# A nanobody against a Desulfobacterales histidine kinase

An arginine projects from a helix of this Desulfobacterales histidine kinase, one turn from an exposed isoleucine. It offers a binding partner both a charged tip and a hydrocarbon stem. All structures and binding effects described here are computed, and none is measured.

Target sequence: MKDVFTICVLDDEPIVGDRLKPELEEDGYEVEVFTDSASAIRRLDEKCFDIFITDLKMEGVDGMGFLEKVKESCKNSEVIMITGYATLESVRESFVRGAYDVIAKPFRIDEIRAAVKKARSRVRKTRG

Starting nanobody (VHH): EVQLVESGGGLVQAGGSLRLSCVASGISISGHDLAWYRQPPGNERDWVATITSRRTYYADSVKGRFTVSRDNAKNTLYLQMNSLEPEDTATYYCWDYDAEIWGQGTLVTVSS

This is the structural model for those sequences.
């Protein structure tokens, strides 16, 4: 049984996860960081996280592919996409595929903290 | 006023080299984590390279060709780009993770 919200961060830029993890942990979340999509996908076989933060553009399985996998495997989770420059089409497609939010990269930490807080409220509602 | 200013971009033939600079003013970059990003025409910004106090990291597409470095005394971040390819054509931006600012960018065009 867990009472703590869990977050998965997937970004091939190692510094992104390294900087996000301590900030989000300070906010009371449990955070796991991955720099490649294969490792994150393997982790999904073991558990679902409440919130996923994933880079849209990555080597291998990209962020859209990862989003799709999460929505298939973890129906109660929310996904926040991060992207280097969101076109209208890529942002729209992210939402169509079920993303909760899309944030431009590079981002300020407070932007991520705010998006996570809003996503957490939505996850709480669906948990009942 | 706090700002980052990129320079050193220009037109170069494939196989050539360029060195980009990013000069900070109003803040010291010493101890900061810094990065280069690039935005190809009509595409999303891509991460290129990161330098911390202890290590450097590179995107797979630039490993072995690009080198990020810094000179804290000159308050400057550098990107040495060798063996340039047309796919490297982009506006290059520096980013300061600690100050959460970035510059206006410098255009690099690689012709075949």
């Amino acid at each position: 049984m867990k009472d703590v919200f869990t977050i998965c961060v997937l970004d091939d830029e190692p510094i992104v996860g390294d900087r996000l993890k301590p900030e989000l942990e300070e906010d009371g979340y449990e955070v796991e960081v991955f720099t490649d999509s294969a490792s994150a996908i393997r982790r999904l076989d073991e558990k679902c996280f409440d919130i996923f933060i994933t880079d849209l553009k990555m080597e291998g399985v990209d962020g859209m592919g990862f989003l799709e996998k999460v929505k298939e495997s973890c129906k109660n989770s929310e996904v926040i996409m991060i992207t280097g420059y969101a076109t209208l089409e890529s942002v729209r497609e992210s939402f169509v595929r079920g993303a909760y939010d899309v944030i431009a990269k590079p981002f300020r930490i407070d932007e991520i903290r705010a998006a996570v807080k809003k996503a957490r409220s939505r996850v709480r509602k669906t948990r009942g | 006023e706090v700002q980052l200013v990129e320079s050193g971009g220009g037109l170069v033939q494939a196989g050539g080299s360029l060195r980009l600079s990013c000069v900070a003013s109003g803040i010291s970059i010493s101890g900061h984590d810094l990065a280069w990003y690039r935005q190809p025409p009509g595409n999303e910004r891509d991460w290129v390279a990161t330098i911390t106090s202890r290590r450097t990291y590179y995107a797979d597409s630039v490993k072995g060709r690009f080198t990020v470095s810094r000179d804290n005394a000159k308050n400057t971040l550098y990107l040495q780009m060798n063996s340039l390819e047309p796919e490297d054509t982009a506006t290059y931006y520096c980013w300061d993770y600690d100050a959460e600012i970035w510059g206006q960018g410098t255009l690099v065009t690689v012709s075949s």

Numbering is sequential along each chain and follows no antibody scheme. The arginine, target R19, forms salt bridges with binder D33 in CDR1 and D98 in CDR3. Beside it, target P14 and I15 meet CDR2, while a target loop carrying P106, F107 and R108 meets CDR3. Each variant is compared with the parent sequence, the best design up to that point.

## Y57T + Y97F

In the Y57T + Y97F variant, the predicted interaction with the target is preserved. Binder position 57, in CDR2, loses its contact with target P14. In CDR3, F97 gives up the tyrosine's hydrogen bond to target E13 but still lies against I15 and R19. Neither tyrosine seems essential, but without a gain the parent sequence stays.

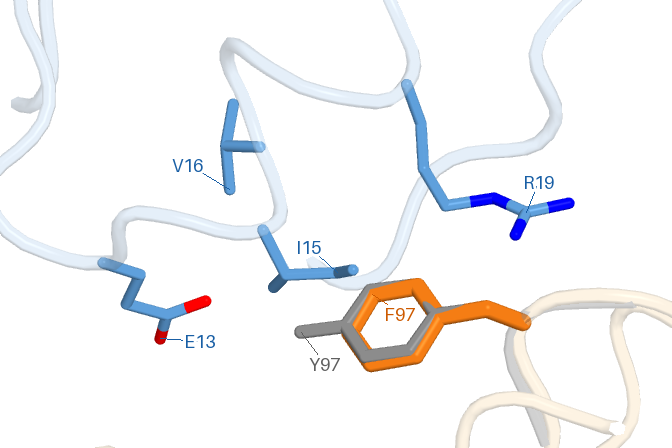
Y97F is shown with the old side chain in gray, the new one in orange, and target E13, I15, V16 and R19 in blue. In every panel, a dashed line is a polar contact in that particular model; the description keeps to bonds found in a majority of the models.

## T50Y + Y57R + E100Y

Following T50Y + Y57R + E100Y, the modelled complex is less stable. No reliable binding geometry emerges. Tyrosine may crowd target I15, where binder T50 rests, and E100Y removes the charge that pairs with target R108, but the effects cannot be separated.

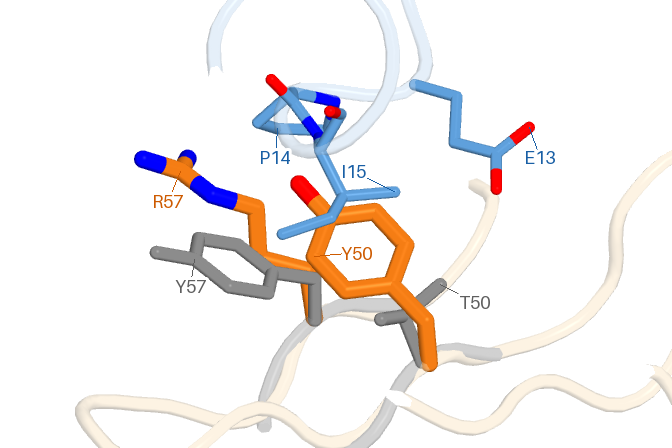
T50Y and Y57R are laid onto the parent's pose near target E13, P14 and I15.

## D33M + D98Q

Should the binder carry D33M + D98Q, its affinity is expected to fall sharply. The parent's aspartates pair with target R19, and neutral replacements cannot form salt bridges. The variant's placement is uncertain, but lost charge pairing is a plausible cause.

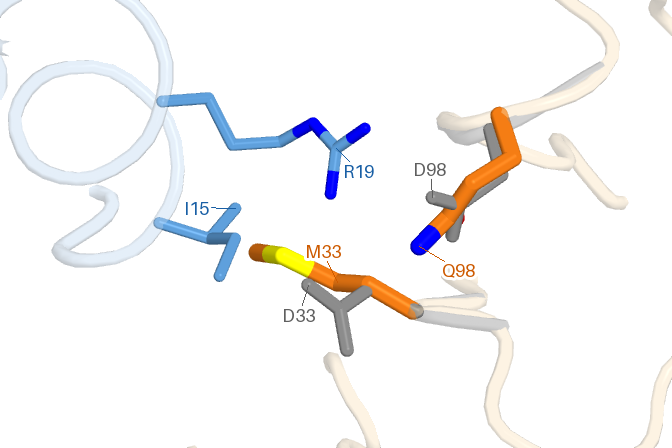
D33M and D98Q are superimposed on the parent's pose beside target I15 and R19.

## W95F

For W95F, the likely result is much worse binding. Binder W95, in CDR3, lies against target P106 and F107, and with phenylalanine there the binder has no dependable placement. The broader indole probably covers this loop in a way the smaller ring cannot.

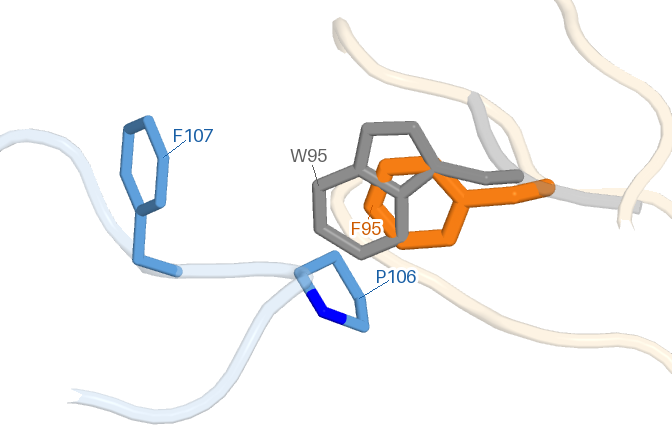
W95F is shown with target P106 and F107.

## T50W + Y97Q

In the T50W + Y97Q variant, the predicted interaction is greatly weakened. Both parent residues touch target I15, and the variant's contacts cannot be assigned. Added bulk at binder position 50, the missing ring at 97, or both may be responsible.

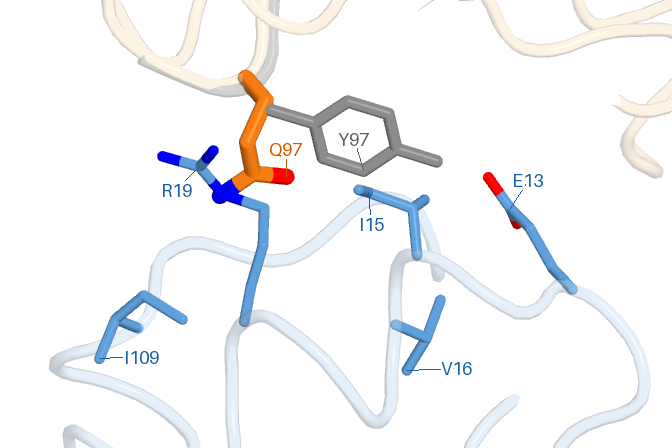
Y97Q is laid onto the parent's pose among target E13, I15, V16, R19 and I109.

## T52S + T56I + E100F

Following T52S + T56I + E100F, the modelled complex is more stable. Binder E100, in CDR3, forms a salt bridge with target R108 and hydrogen bonds with R108 and I109. F100 trades these for packing across target P106, F107 and R108, a surface of rings and aliphatic carbon that suits a phenyl group.

In CDR2, position 52 only grazes target I15 before and after, and 56 makes no lasting contact. E100F is thus the likeliest contributor, though it is not isolated here. Elsewhere, binder Y57 gains packing and a hydrogen bond with target D18, while binder R45, D46 and Y97 lose their respective packing with target G84, salt bridge with K57 and hydrogen bond with E13. All three mutations are carried forward.

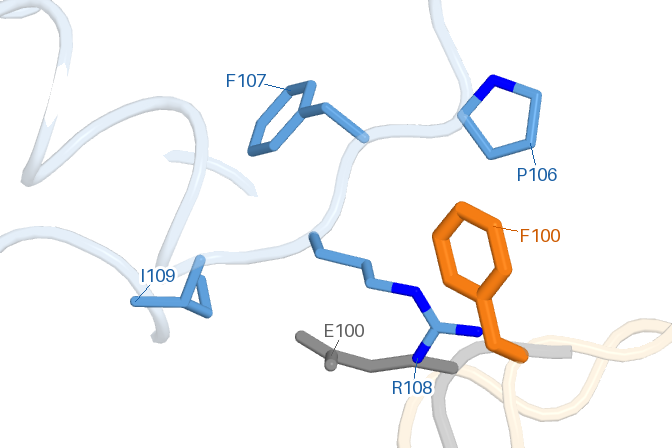
E100F is shown with target P106, F107, R108 and I109.

## F100G

Should the binder carry F100G, its predicted affinity drops steeply. Glycine loses target P106 and F107 and only brushes R108, and binder Y57 no longer packs against target D18. This single mutation suggests that the phenyl ring contributes substantially.

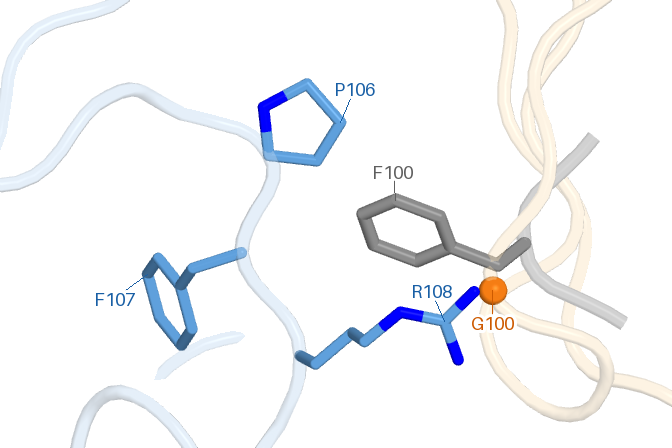
F100G is shown with target P106, F107 and R108.

## T50L + Y57V + Y97D

Against the parent sequence, T50L + Y57V + Y97D is predicted to bind far worse. No trustworthy arrangement is found. Aspartate would replace a ring lying on target I15 with a negative charge near target E13, which is probably unfavorable, although the CDR2 mutations may share the blame.

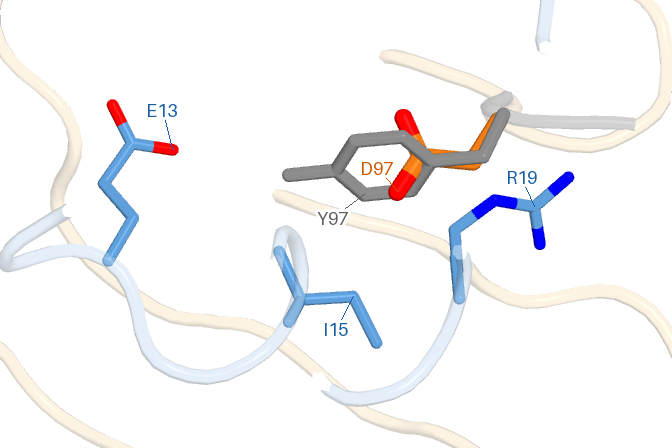
Y97D is overlaid on the parent's pose near target E13, I15 and R19.

## D33R + Y57D + F100S

For D33R + Y57D + F100S, much poorer binding is likely. The bound geometry is unresolved, but in the parent's arrangement binder R33 would face target R19 and binder D57 would approach target D18. Repulsion between like charges may compound the loss of the phenyl ring.

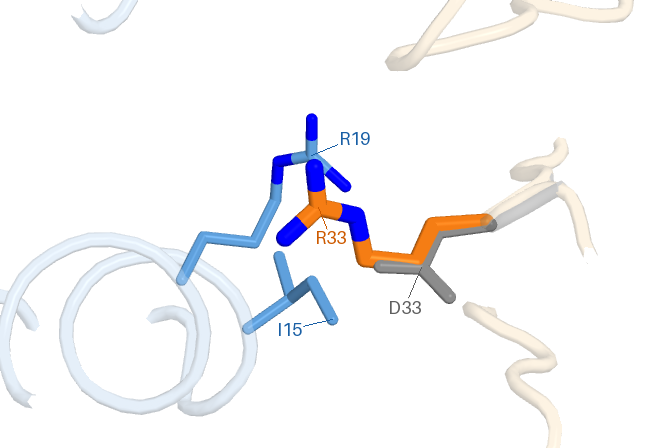
D33R is laid onto the parent's pose beside target I15 and R19.

## S28T + F100Q

In the S28T + F100Q variant, the computed interaction is greatly weakened. The binder cannot be placed with confidence. Its S28, in CDR1, has no steady contact in the parent, so suspicion falls on the polar replacement for F100.

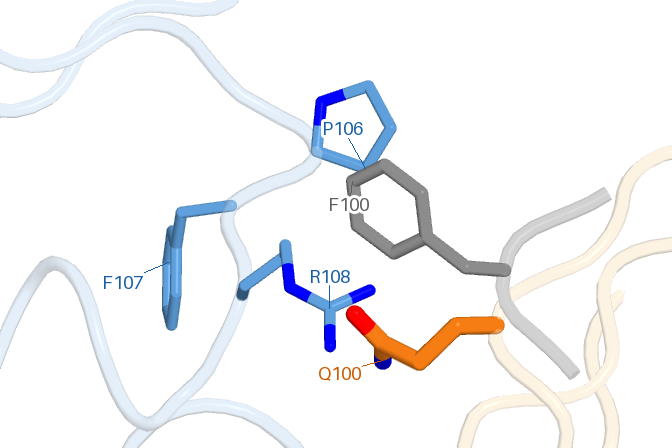
F100Q is shown with target P106, F107 and R108.

## F100L

Following F100L, the modelled complex is less stable. Leucine keeps contact with target R108 but loses P106 and F107. Binder Y97 gains a backbone hydrogen bond to target R19, while binder Y57 loses its packing against target D18. An aliphatic side chain apparently replaces only part of what the flat ring supplies.

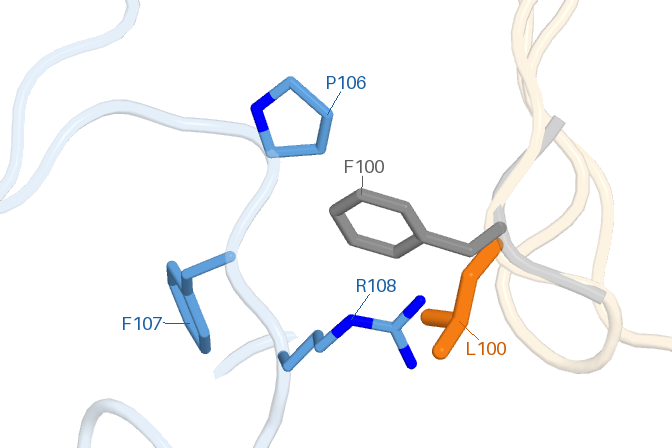
F100L is shown beside target P106, F107 and R108.

## S52Y + Y97R + F100W

Should the binder carry S52Y + Y97R + F100W, its affinity is expected to fall sharply. Y97R would put a positive charge beside target R19, and the other mutations add bulk. With no settled geometry, the cause remains open.

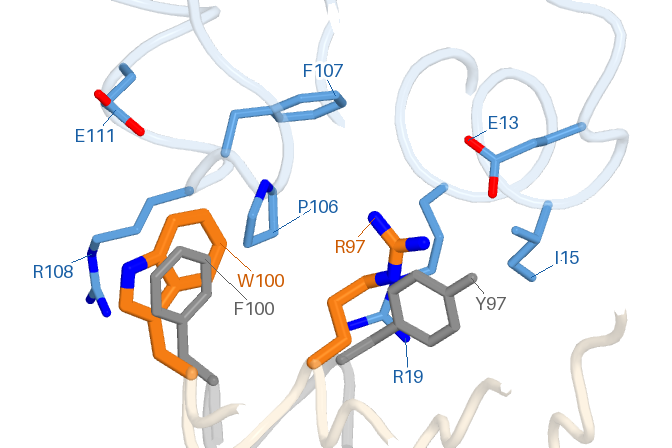
Y97R and F100W are shown with target E13, I15, R19, P106, F107, R108 and E111.

## T50R + W95L + F100Q

Compared with the parent sequence, T50R + W95L + F100Q is computed to bind far worse. It removes aromatic rings that lie on target P106 and introduces a long, charged side chain near target I15. Any of these changes could explain why no credible complex emerges.

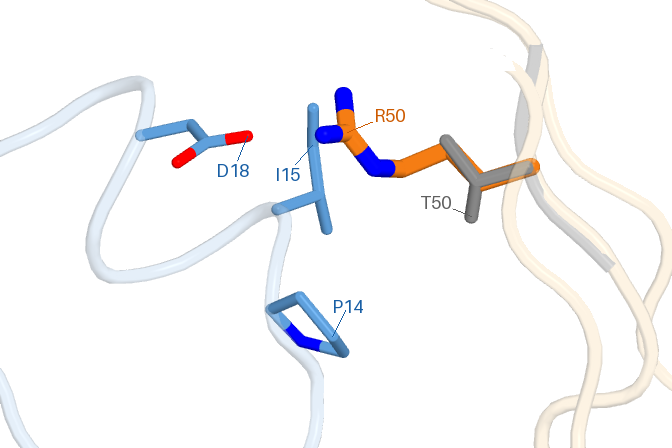
T50R is superimposed on the parent's pose near target P14, I15 and D18.

## T50A

For T50A, better binding is likely. Alanine keeps this CDR2 position in contact with target I15. Nearby, binder R55 gains a salt bridge with target D18, and binder Y57 now reaches target I15. The smaller side chain may let CDR2 settle more closely against the helix, which would also fit the poor showing of the combinations containing tyrosine, tryptophan, leucine or arginine here. T50A joins the parent sequence.

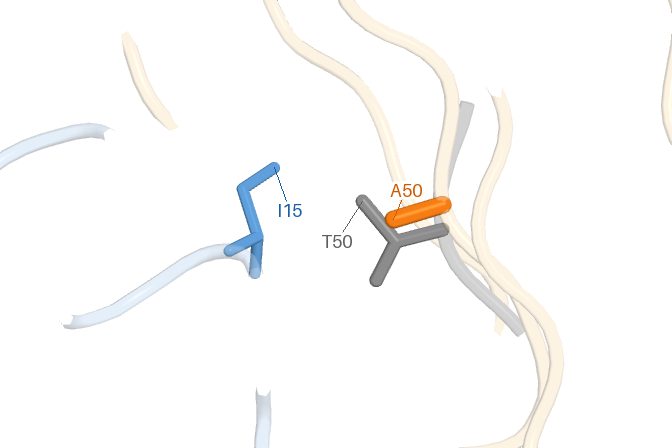
T50A is shown with target I15.

## Y57R + D98Y

In the Y57R + D98Y variant, the predicted interaction is greatly weakened. Its contacts cannot be read reliably. D98Y removes a salt bridge partner of target R19, while Y57R replaces a ring touching target P14, I15 and D18. Either could be costly.

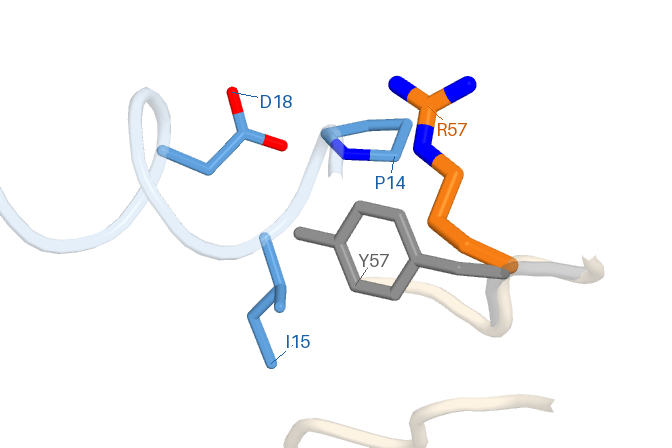
Y57R is overlaid on the parent's pose beside target P14, I15 and D18.

## I56T + F100Q

Following I56T + F100Q, the modelled complex is much less stable. Binder position 56 makes no steady contact either way. Binder Q100 touches target R108 and hydrogen bonds to the F107 backbone, but the packing against P106 and F107 is gone. That loss seems to outweigh both the new bond and a contact gained between binder D33 and target I15.

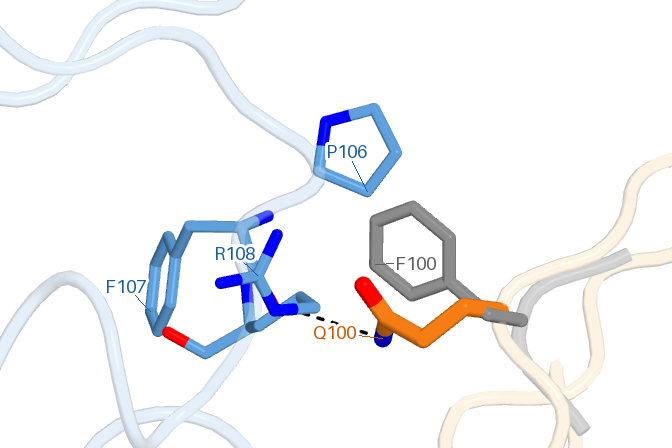
F100Q is shown against target P106, F107 and R108.

## Y97F + F100V

Should the binder carry Y97F + F100V, its predicted affinity falls. Binder F97 retains the packing against target I15 and R19, whereas V100, like leucine, reaches only target R108. Reduced coverage of the loop is the more probable cause.

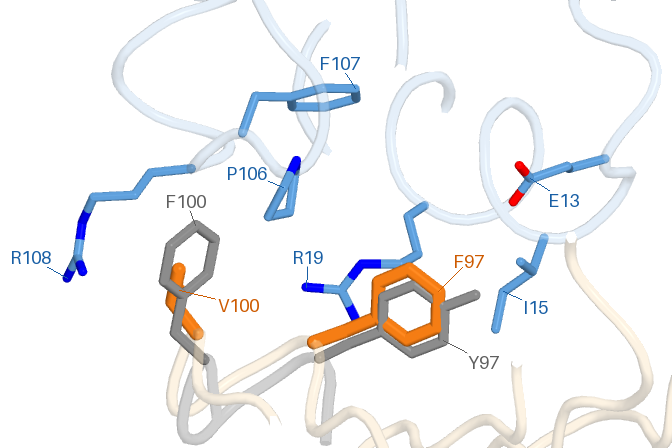
Y97F and F100V are shown with target E13, I15, R19, P106, F107 and R108.

## F100W

Relative to the parent sequence, F100W is predicted to bind far worse. Tryptophan touches target P106, F107 and R108 just as phenylalanine does, so the contacts do not explain the result. The larger ring may fit less comfortably.

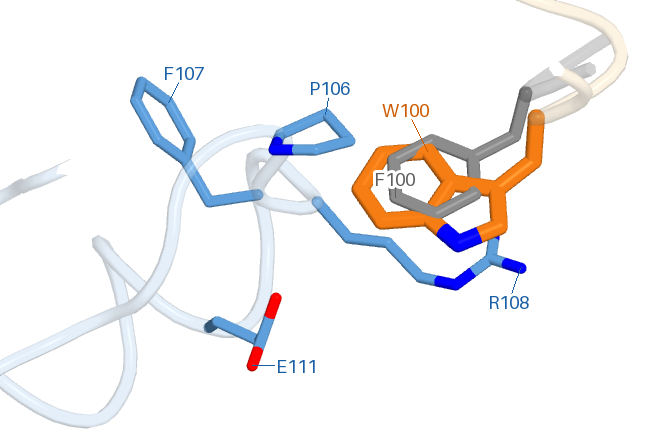
F100W is shown with target P106, F107, R108 and E111.

## Y57T + Y97F on the current parent

For Y57T + Y97F, the likely result is better binding. Binder T57 keeps contact with target P14 but gives up I15 and D18, and binder F97 stays against target I15 and R19. Elsewhere, binder R54 now packs against target D18, binder D33 regains target I15, and binder D46 recovers its salt bridge with target K57.

The same pair makes no appreciable difference in the starting design, so its value appears to depend on the mutations acquired since. Neither member is tested alone, and both are kept.

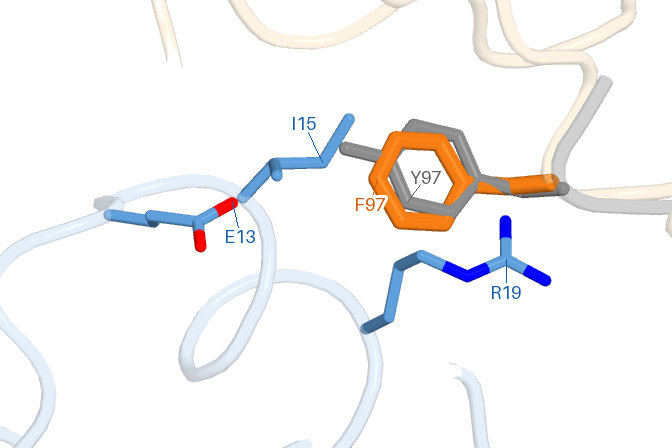
Y97F is shown with target E13, I15 and R19.

## The resulting design

The best design overall carries T50A + T52S + T56I + Y57T + Y97F + E100F. It is predicted to bind far better than the starting nanobody, and its interface is modelled with confidence.

Final sequence: EVQLVESGGGLVQAGGSLRLSCVASGISISGHDLAWYRQPPGNERDWVAAISSRRITYADSVKGRFTVSRDNAKNTLYLQMNSLEPEDTATYYCWDFDAFIWGQGTLVTVSS

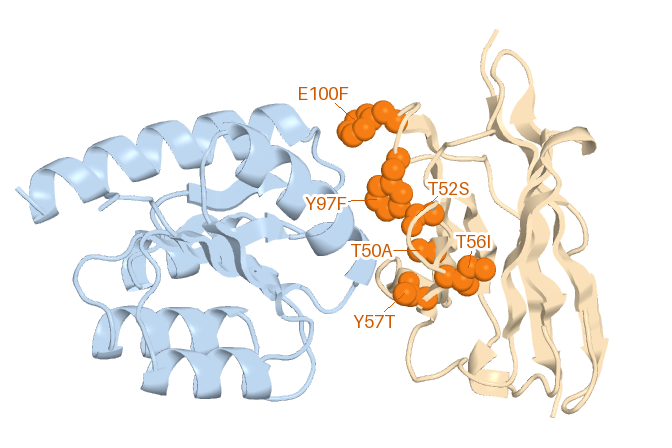
The whole final complex is shown with the target in pale blue, the binder in pale orange and the side chains that differ from the start as orange spheres.

## What this target wants from a binder

At the target's P106–R108 loop, the predictions favor aromatic rings of particular sizes: tryptophan at binder position 95 and phenylalanine at 100. Single mutations support both choices, and neither ring substitutes for the other.

Along the helix, they favor a small residue at binder position 50 against target I15, and a phenyl ring at binder position 97 across target I15 and R19. Binder D33 and D98 complement the charge of that arginine, although they are varied only alongside other mutations. Binder position 57 accepts tyrosine or threonine, and in the final design binder R54 and R55 engage target D18.

The framework also contributes, though it is never varied. Binder Y37 and W47 meet target E13, and binder E44 and D46 pair with target K57. Binder D60 lies near target E59, a possible repulsion that remains untested.

The predictions argue against bulk at binder position 50, a polar or charged replacement for the ring at 97, loss of the acids facing target R19, and smaller, polar or larger substitutes for binder F100.